# A nanobody against the aromatic face of a DUF1566 protein

A tyrosine sits in a short loop of the target, between two strands that each carry a phenylalanine. The target is a DUF1566 domain-containing protein from Burkholderiaceae, possibly just one domain of it, and the binder is a nanobody. All structures and binding outcomes here came from prediction, not from experiment.

Target sequence: MTAVTLEQIEAKQQTLSADHAHMSELIEQFKAQSRATEFRLDSVTIPMAPSERCAGPVLADDGSLSHYLILMSVSHEDMNWQAAGEHAEKLGGKRPDAQEGSLLRANLRHMLKDSGAFWLDEEYPDDSAYALCQFFFYGFQSDDRKSASLCAVVVRRFIPSVI

Starting nanobody: EVQLQASGGGLVQPGGSLRLSCAASGITYDLSARSWYRQAPGKQREVVATIFGRDLTLYQDSVEGRFTISRDMAKNTVYLQMNSLKPEDTAVYFCNAEKYGTGVTEYWGQGTQVTVSS

Modelled complex:
């Protein structure tokens, strides 16, 4: 049996104090990891023509609102990629990008055709003779030669103002 | 007018390989789905493999891992590489093309016979 010294008691007290400070730091780190967050989407009124439909919000990679996507038209006739871009510009819109193409297919399926594909506003990464396209029926994306004839879907973006 | 021409069939021993080709003319690569079907004597025609667009593929369970569908976009040609062939693969093989991936078959090639002898 060994007697307890004041030095032993004080050393243990210092260790407990250091451990307490370390635990407090860990608790604050855990609280920061666990803090609730929120996503807020304000109400908005979007002026649209009678033939237009809203496909919903498009989010940026950081989760913030980028814009609302508005379907303007679905062409009756197929055309090549360049012509689809020119057609869209004449109507005051653009070909949808790949994200927008997926959103149209998900939310406005009933406004789209039952077959074929529509042009996307993106080139195939490894060969610029090809551009991306969105299938109507199957719901997935692929690519085709820009000279091929596919549907021209025209969209516009609505960015809510502060006022 | 669309024309599909299948070729590459033949007689092969079990475990052997064949490569079928389906050249298309009168149509561009704006068709979204190209398929191989087969029909054994006395049976209904069944889908074997489909390629959507450039490289999205789907296979019948019985051929997955043994058969590979692919396409050459520049040659407007679809291939079926058949490996590890079994007697039950014996059939007339047909290629088809569907406009824009409708699920509705629009164009058929003539059949090519594949025979796997036991």
């Amino acid at each position: 049996m060994t007697a307890v010294t004041l030095e032993q008691i004080e050393a243990k007290q210092q260790t407990l104090s250091a451990d307490h400070a370390h635990m407090s730091e860990l608790i604050e780190q855990f609280k920061a990891q666990s803090r609730a967050t929120e996503f807020r989407l304000d109400s908005v009124t979007i002026p649209m023509a009678p033939s237009e439909r809203c496909a919903g919000p498009v989010l940026a990679d950081d989760g913030s609102l980028s814009h609302y996507l508005i379907l303007m038209s679905v062409s009756h006739e197929d055309m090549n990629w360049q012509a689809a871009g020119e057609h869209a510009e004449k109507l005051g819109g653009k070909r949808p990008d790949a994200q927008e193409g997926s959103l149209l297919r998900a939310n406005l399926r009933h406004m789209l055709k039952d077959s074929g594909a529509f042009w996307l506003d993106e080139e195939y990464p490894d060969d610029s003779a090809y551009a991306l396209c969105q299938f109507f029926f199957y719901g997935f994306q692929s690519d085709d030669r820009k000279s091929a004839s596919l549907c021209a879907v025209v969209v516009r973006r609505f960015i809510p103002s502060v006022i | 007018e669309v024309q599909l021409q299948a070729s590459g069939g033949g007689l092969v021993q079990p475990g052997g390989s064949l490569r079928l080709s389906c050249a298309a003319s009168g149509i561009t690569y704006d068709l979204s789905a190209r398929s191989w079907y087969r029909q054994a004597p006395g049976k209904q025609r069944e889908v074997v493999a489909t390629i959507f667009g450039r490289d999205l593929t789907l296979y019948q369970d019985s051929v997955e891992g043994r058969f590979t569908i692919s396409r050459d976009m520049a040659k407007n040609t679809v291939y079926l590489q058949m490996n590890s062939l079994k007697p039950e693969d014996t059939a007339v093989y047909f290629c088809n093309a569907e406009k824009y991936g409708t699920g509705v078959t629009e164009y058929w090639g003539q059949g090519t016979q594949v025979t796997v002898s036991s």

Numbering runs sequentially along each chain, with no antibody scheme. The tyrosine is the target's Y138, and the phenylalanines are F135 and F140. Each mutant was built on and compared with the baseline, the best design so far. The starting nanobody had no reliably predicted placement on the target.

## CDR2 and the neighbouring loops

The first mutant, R54->N/G103->R, was predicted to be harmful. It removed a positive charge from CDR2 and added one to CDR3. Neither it nor the baseline docked convincingly, so contacts could not explain the decline.

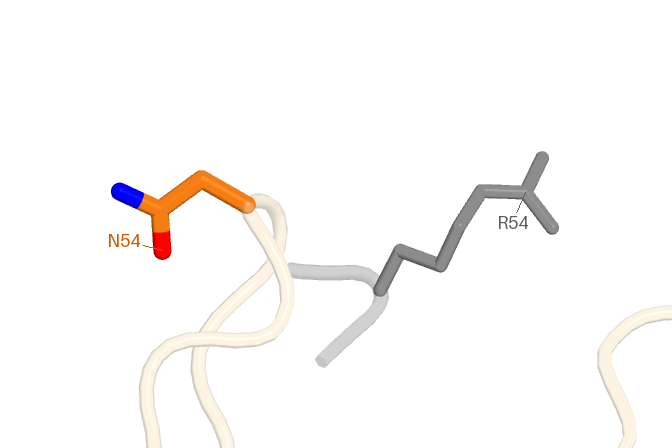
R54->N, with the old binder laid onto the new pose and no target residue near enough to draw; close-ups show old side chains in gray, new ones in orange and target residues in blue. The close-ups each come from a single predicted structure, whose polar contacts are dashed; the text counts only contacts that most of the models share.

With D30->K/R54->G/G101->W, computed binding went down. This mutant reversed a charge in CDR1, removed a side chain from CDR2 and put a large ring in CDR3. Its placement remained uncertain, and the replacements could not be judged separately.

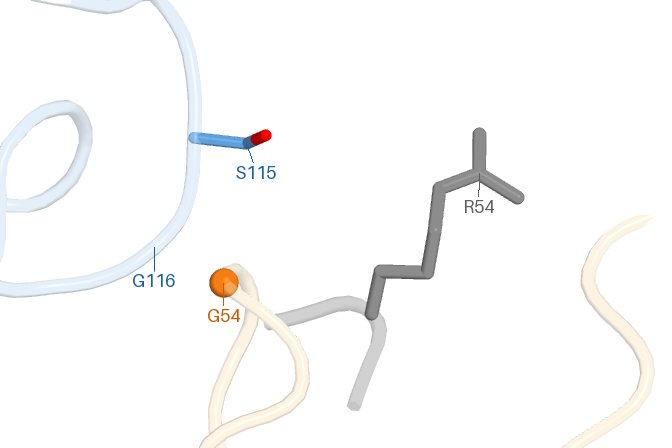
R54->G near target S115 and G116, with the old binder laid onto the new pose.

The CDR2 pair R54->K/L56->R was predicted to be harmless, leaving things about level. It kept a positive charge at 54 and added another at 56, but no clear binding mode emerged. The starting sequence remained the baseline.

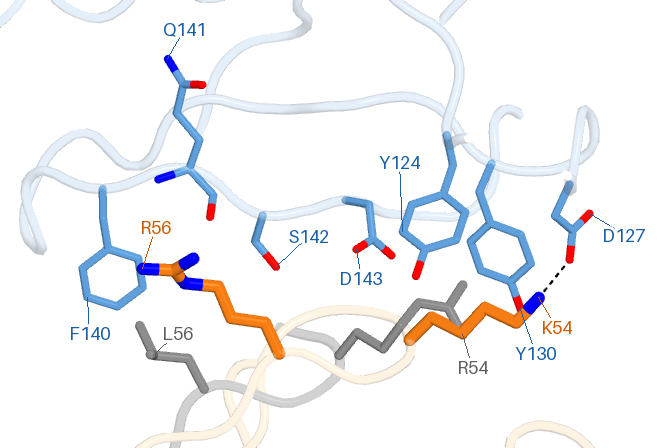
R54->K/L56->R, with target Y124, Y130, F140 and D143 among the residues drawn.

Computed binding went up with F52->W/L56->I, also in CDR2. A defined interface appeared for the first time: W52 lay against the target's Y138 and F140 and hydrogen-bonded to Y138, while I56 rested on F140. Tryptophan offers a broader ring than phenylalanine, plus an NH donor, which plausibly suited this aromatic patch. The credit belonged to the pair, and both were carried forward.

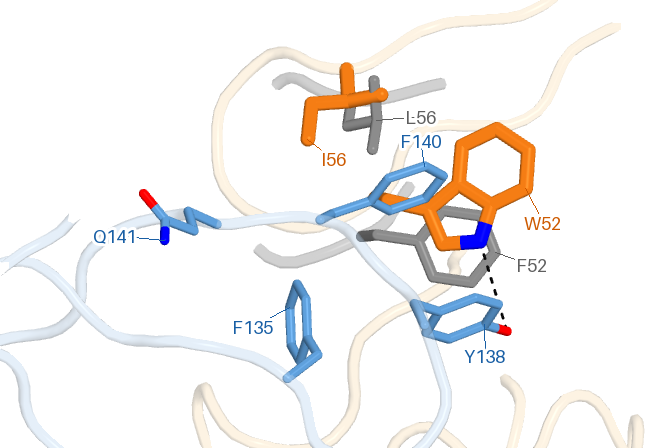
F52->W/L56->I beside target F135, Y138, F140 and Q141.

## The loops around target F135 and Y138

D30->V/G101->N was predicted to be very helpful. In CDR1, D30 had only grazed the target's D144, whereas V30 packed against it, perhaps because repulsion between like charges was gone. In CDR3, G101 had brushed the target's F137 and Y138, and asparagine supplied a side chain that reached F135 and Y138. The nanobody's framework residue M73 also came to rest on target Y130. Both replacements entered the baseline, their separate shares unknown.

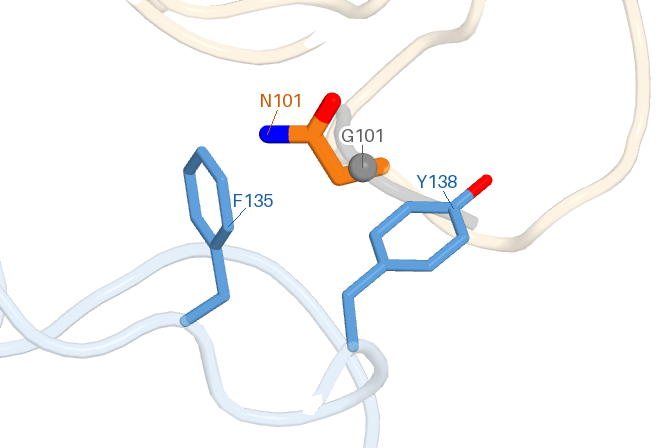
G101->N next to target F135 and Y138.

Computed binding went down sharply for the CDR3 mutant Y100->F/T102->S. Y100 had leaned on the target's S115 and made a backbone-to-backbone hydrogen bond with G116. F100 instead lay against G116, F135 and Y138, and the nanobody shifted. S102, where threonine had hardly met the target, hydrogen-bonded to target D78, and the nanobody's R54 gained a hydrogen bond to target Y124.

However, the hydrogen bonds from nanobody R54 to target S142 and from nanobody E98 to target Y138 were lost. The new contacts apparently did not make up for the old arrangement.

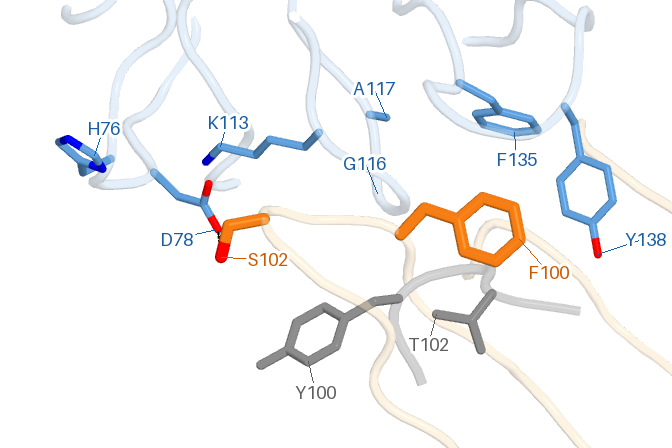
Y100->F/T102->S, with target D78, G116, F135 and Y138 among the residues drawn.

I56->V/G103->Y was predicted to be very harmful. I56 had packed against the target's F140, and G103 had skimmed F137 and Y138, but the mutant could not be placed reliably. Valine may have been too short for F140, or tyrosine may have fitted poorly at 103.

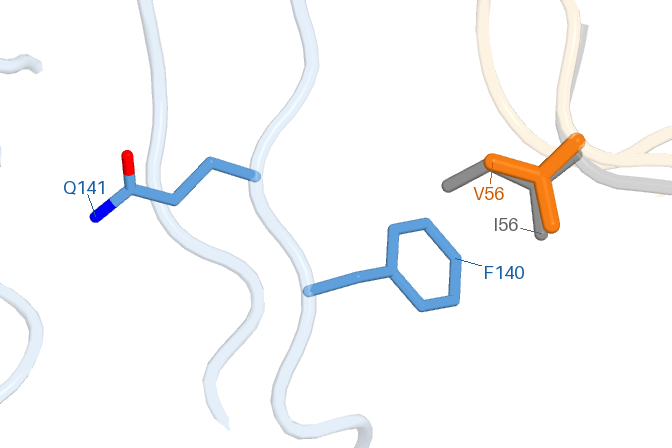
I56->V beside target F140 and Q141.

For Y29->E/L31->F in CDR1, computed binding went down. Y29 had lightly touched the target's L150, and L31 had sat against F135 and D144. Neither new side chain held a lasting contact, and nanobody E98 lost its hydrogen bond to Y138. Adding an acid to a loop near target D143 and D144 may have contributed.

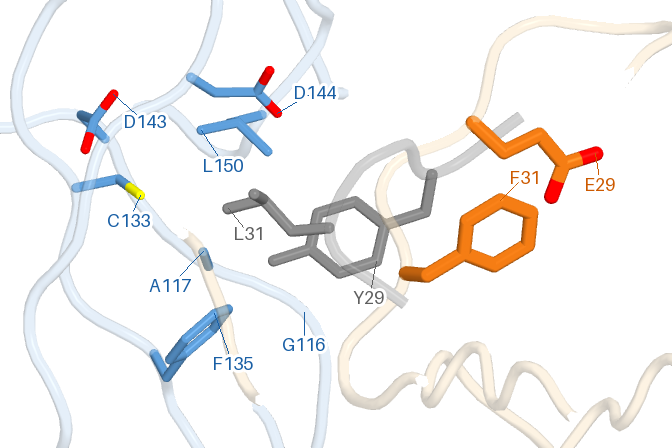
Y29->E/L31->F, with target F135, D143, D144 and L150 among the residues drawn.

Three conservative CDR3 replacements, Y100->F/N101->Q/G103->A, sent computed binding far down. No dependable placement remained to preserve the contacts of Y100 with target S115 and G116, or of N101 with F135 and Y138. Losing a hydroxyl, lengthening an amide and restricting a glycine are each modest, but together they may have reshaped the loop.

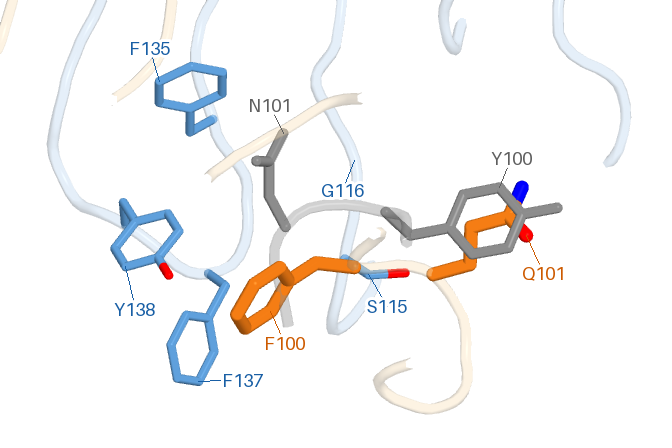
Y100->F/N101->Q laid onto the earlier design's pose, near target S115, G116, F135, F137 and Y138.

W52->F/E98->L/Y100->F was predicted to be strongly harmful. F52 kept the target's F140 but lost both the packing and the hydrogen bond that tryptophan had made with Y138. L98, unable to hydrogen-bond through its side chain, lost E98's hold on that same tyrosine. F100 again moved onto F135 and Y138, and the nanobody shifted. This suggested that Y138 needed polar partners as well as nonpolar cover.

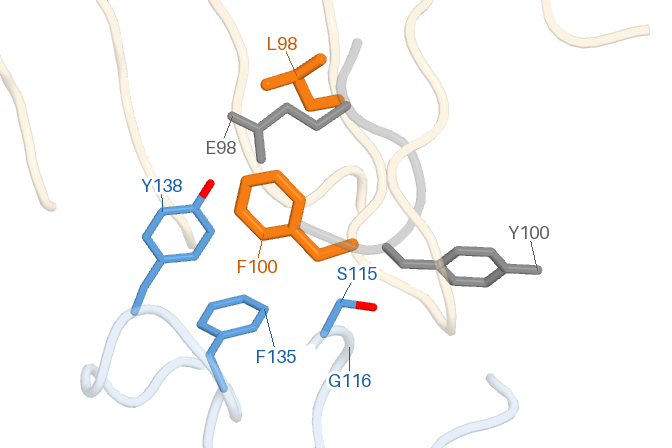
E98->L/Y100->F near target S115, G116, F135 and Y138.

## The loops along the target's S142–D144 strand

Computed binding went down steeply with L31->N/R54->I/T102->V, which had no well-defined binding mode. In the baseline, R54 lay against the target's Y124, made a backbone hydrogen bond with S142 and formed a salt bridge with D143. Isoleucine could not supply that charge, and asparagine at 31 offered F135 less nonpolar surface than leucine. Either could have mattered, as could the change to the lightly engaged T102.

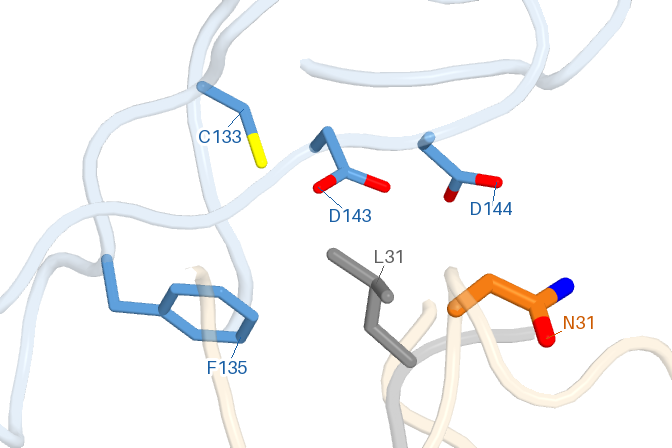
L31->N beside target C133, F135, D143 and D144.

The CDR1 mutant Y29->L/L31->H was predicted to be very harmful. It could not be docked with confidence, so the baseline's contacts with target L150, F135 and D144 had no clear counterparts. Histidine may have been a poor substitute for leucine beside F135, though the loss of the ring at 29 clouded that reading.

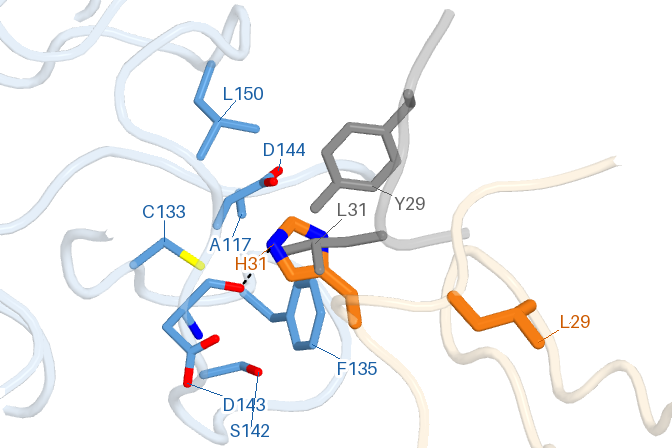
Y29->L/L31->H, with target A117, F135, D144 and L150 among the residues drawn.

G53->A/Y100->R brought computed binding down a long way. The placement became uncertain here too. G53 had just touched the target's F135 and S142, where even a methyl group might have been crowded, and arginine replaced the ring that had rested on S115.

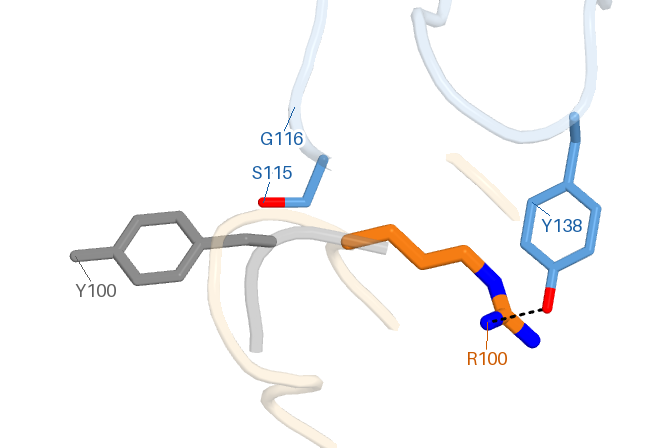
Y100->R near target S115, G116 and Y138.

L31->F/G103->A was predicted to be severely harmful. With leucine's packing against target F135 and D144 disturbed and the glycine near F137 and Y138 gone, no reliable interface formed. Both replacements had appeared in earlier unfavorable mutants, but never alone, so the cause stayed open.

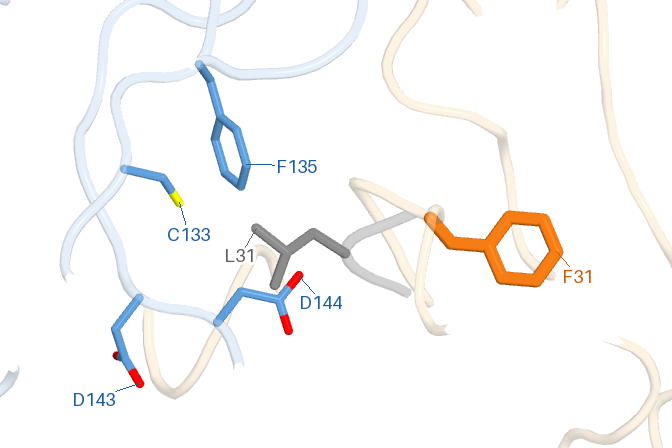
L31->F beside target C133, F135, D143 and D144.

With T28->I/L31->Y/G103->R, computed binding went up. Where leucine had met the target's F135 and D144, Y31 spread across G116, A117, F135 and L150. Nanobody V30 gained contact with F135 and R54 gained a hydrogen bond to Y124, while Y100 gave up its backbone bond with G116.

Neither I28 nor R103 held a persistent target contact, making Y31 the likeliest contributor, though it was not isolated. Ring size alone seemed insufficient, since the F31 mutants had fared badly; the hydroxyl or the accompanying replacements may have made the difference. All three joined the baseline.

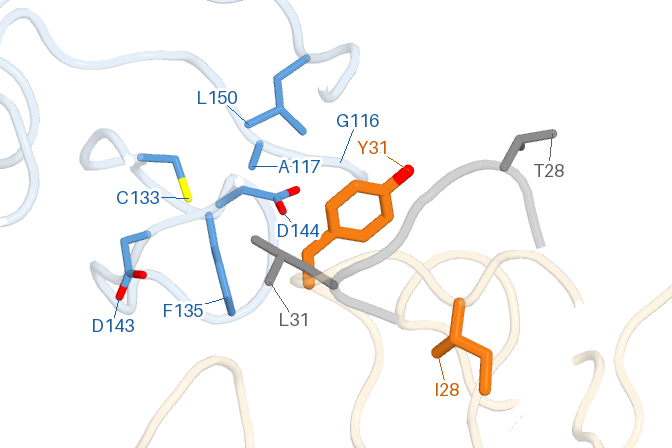
T28->I/L31->Y, with target G116, A117, F135 and L150 among the residues drawn.

G53->K/E98->S was predicted to be very harmful. The mutant had no trustworthy placement. Lysine put a long chain where glycine had sat close to target F135 and S142, and serine was probably too short to reproduce E98's hydrogen bond to Y138.

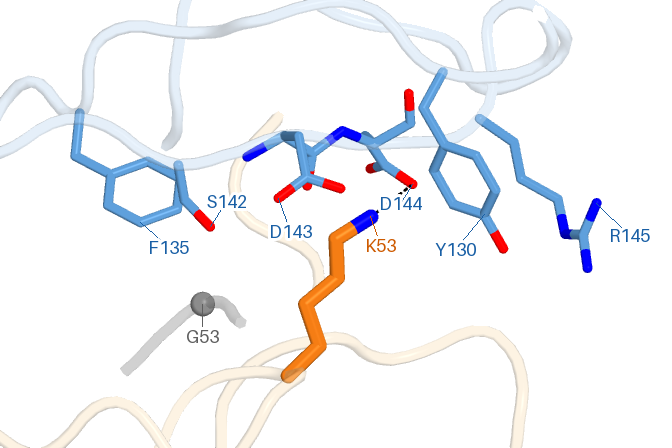
G53->K, with target Y130, F135, S142, D143 and D144 among the residues drawn.

## The whole interface

The best design carried T28->I/D30->V/L31->Y/F52->W/L56->I/G101->N/G103->R. Its computed binding was far above that of the start, and its interface was predicted with confidence.

Final nanobody: EVQLQASGGGLVQPGGSLRLSCAASGIIYVYSARSWYRQAPGKQREVVATIWGRDITLYQDSVEGRFTISRDMAKNTVYLQMNSLKPEDTAVYFCNAEKYNTRVTEYWGQGTQVTVSS

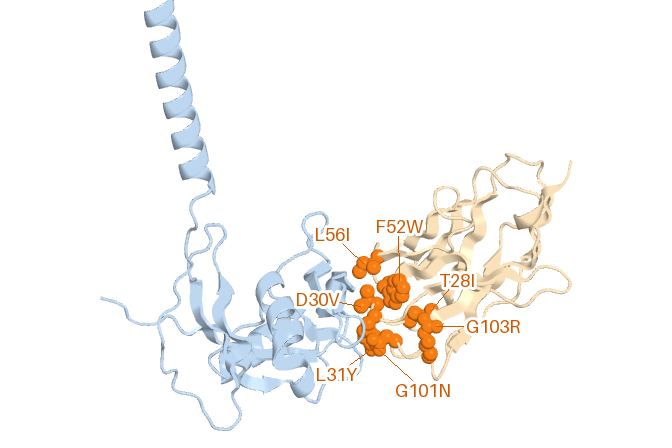
The final complex, with the target in pale blue, the binder in pale orange and side chains that differ from the start as orange spheres.

The predictions favored covering the target's aromatic residues while satisfying the polar groups nearby. In CDR1, that meant a small nonpolar V30 against target F135 and D144, and Y31 spanning G116, A117, F135 and L150. In CDR2, it meant the broad ring of W52 over target Y138 and F140, the branched I56 on F140, and a long, positive R54 reaching Y124, S142 and D143. In CDR3, E98 provided a hydrogen-bond partner for target Y138, and the compact amide of N101 lay against S115 and Y138. Framework M73 added nonpolar contact with target Y130.

The predictions disfavored acids at nanobody positions 29 and 30, any tested side chain at 53, smaller residues at 52 and 56, and phenylalanine, histidine or asparagine at 31. They also favored keeping R54, E98 and Y100, although Y100 was not among the final interface's main contacts. Because every replacement was tested alongside others, these preferences were inferred from combinations.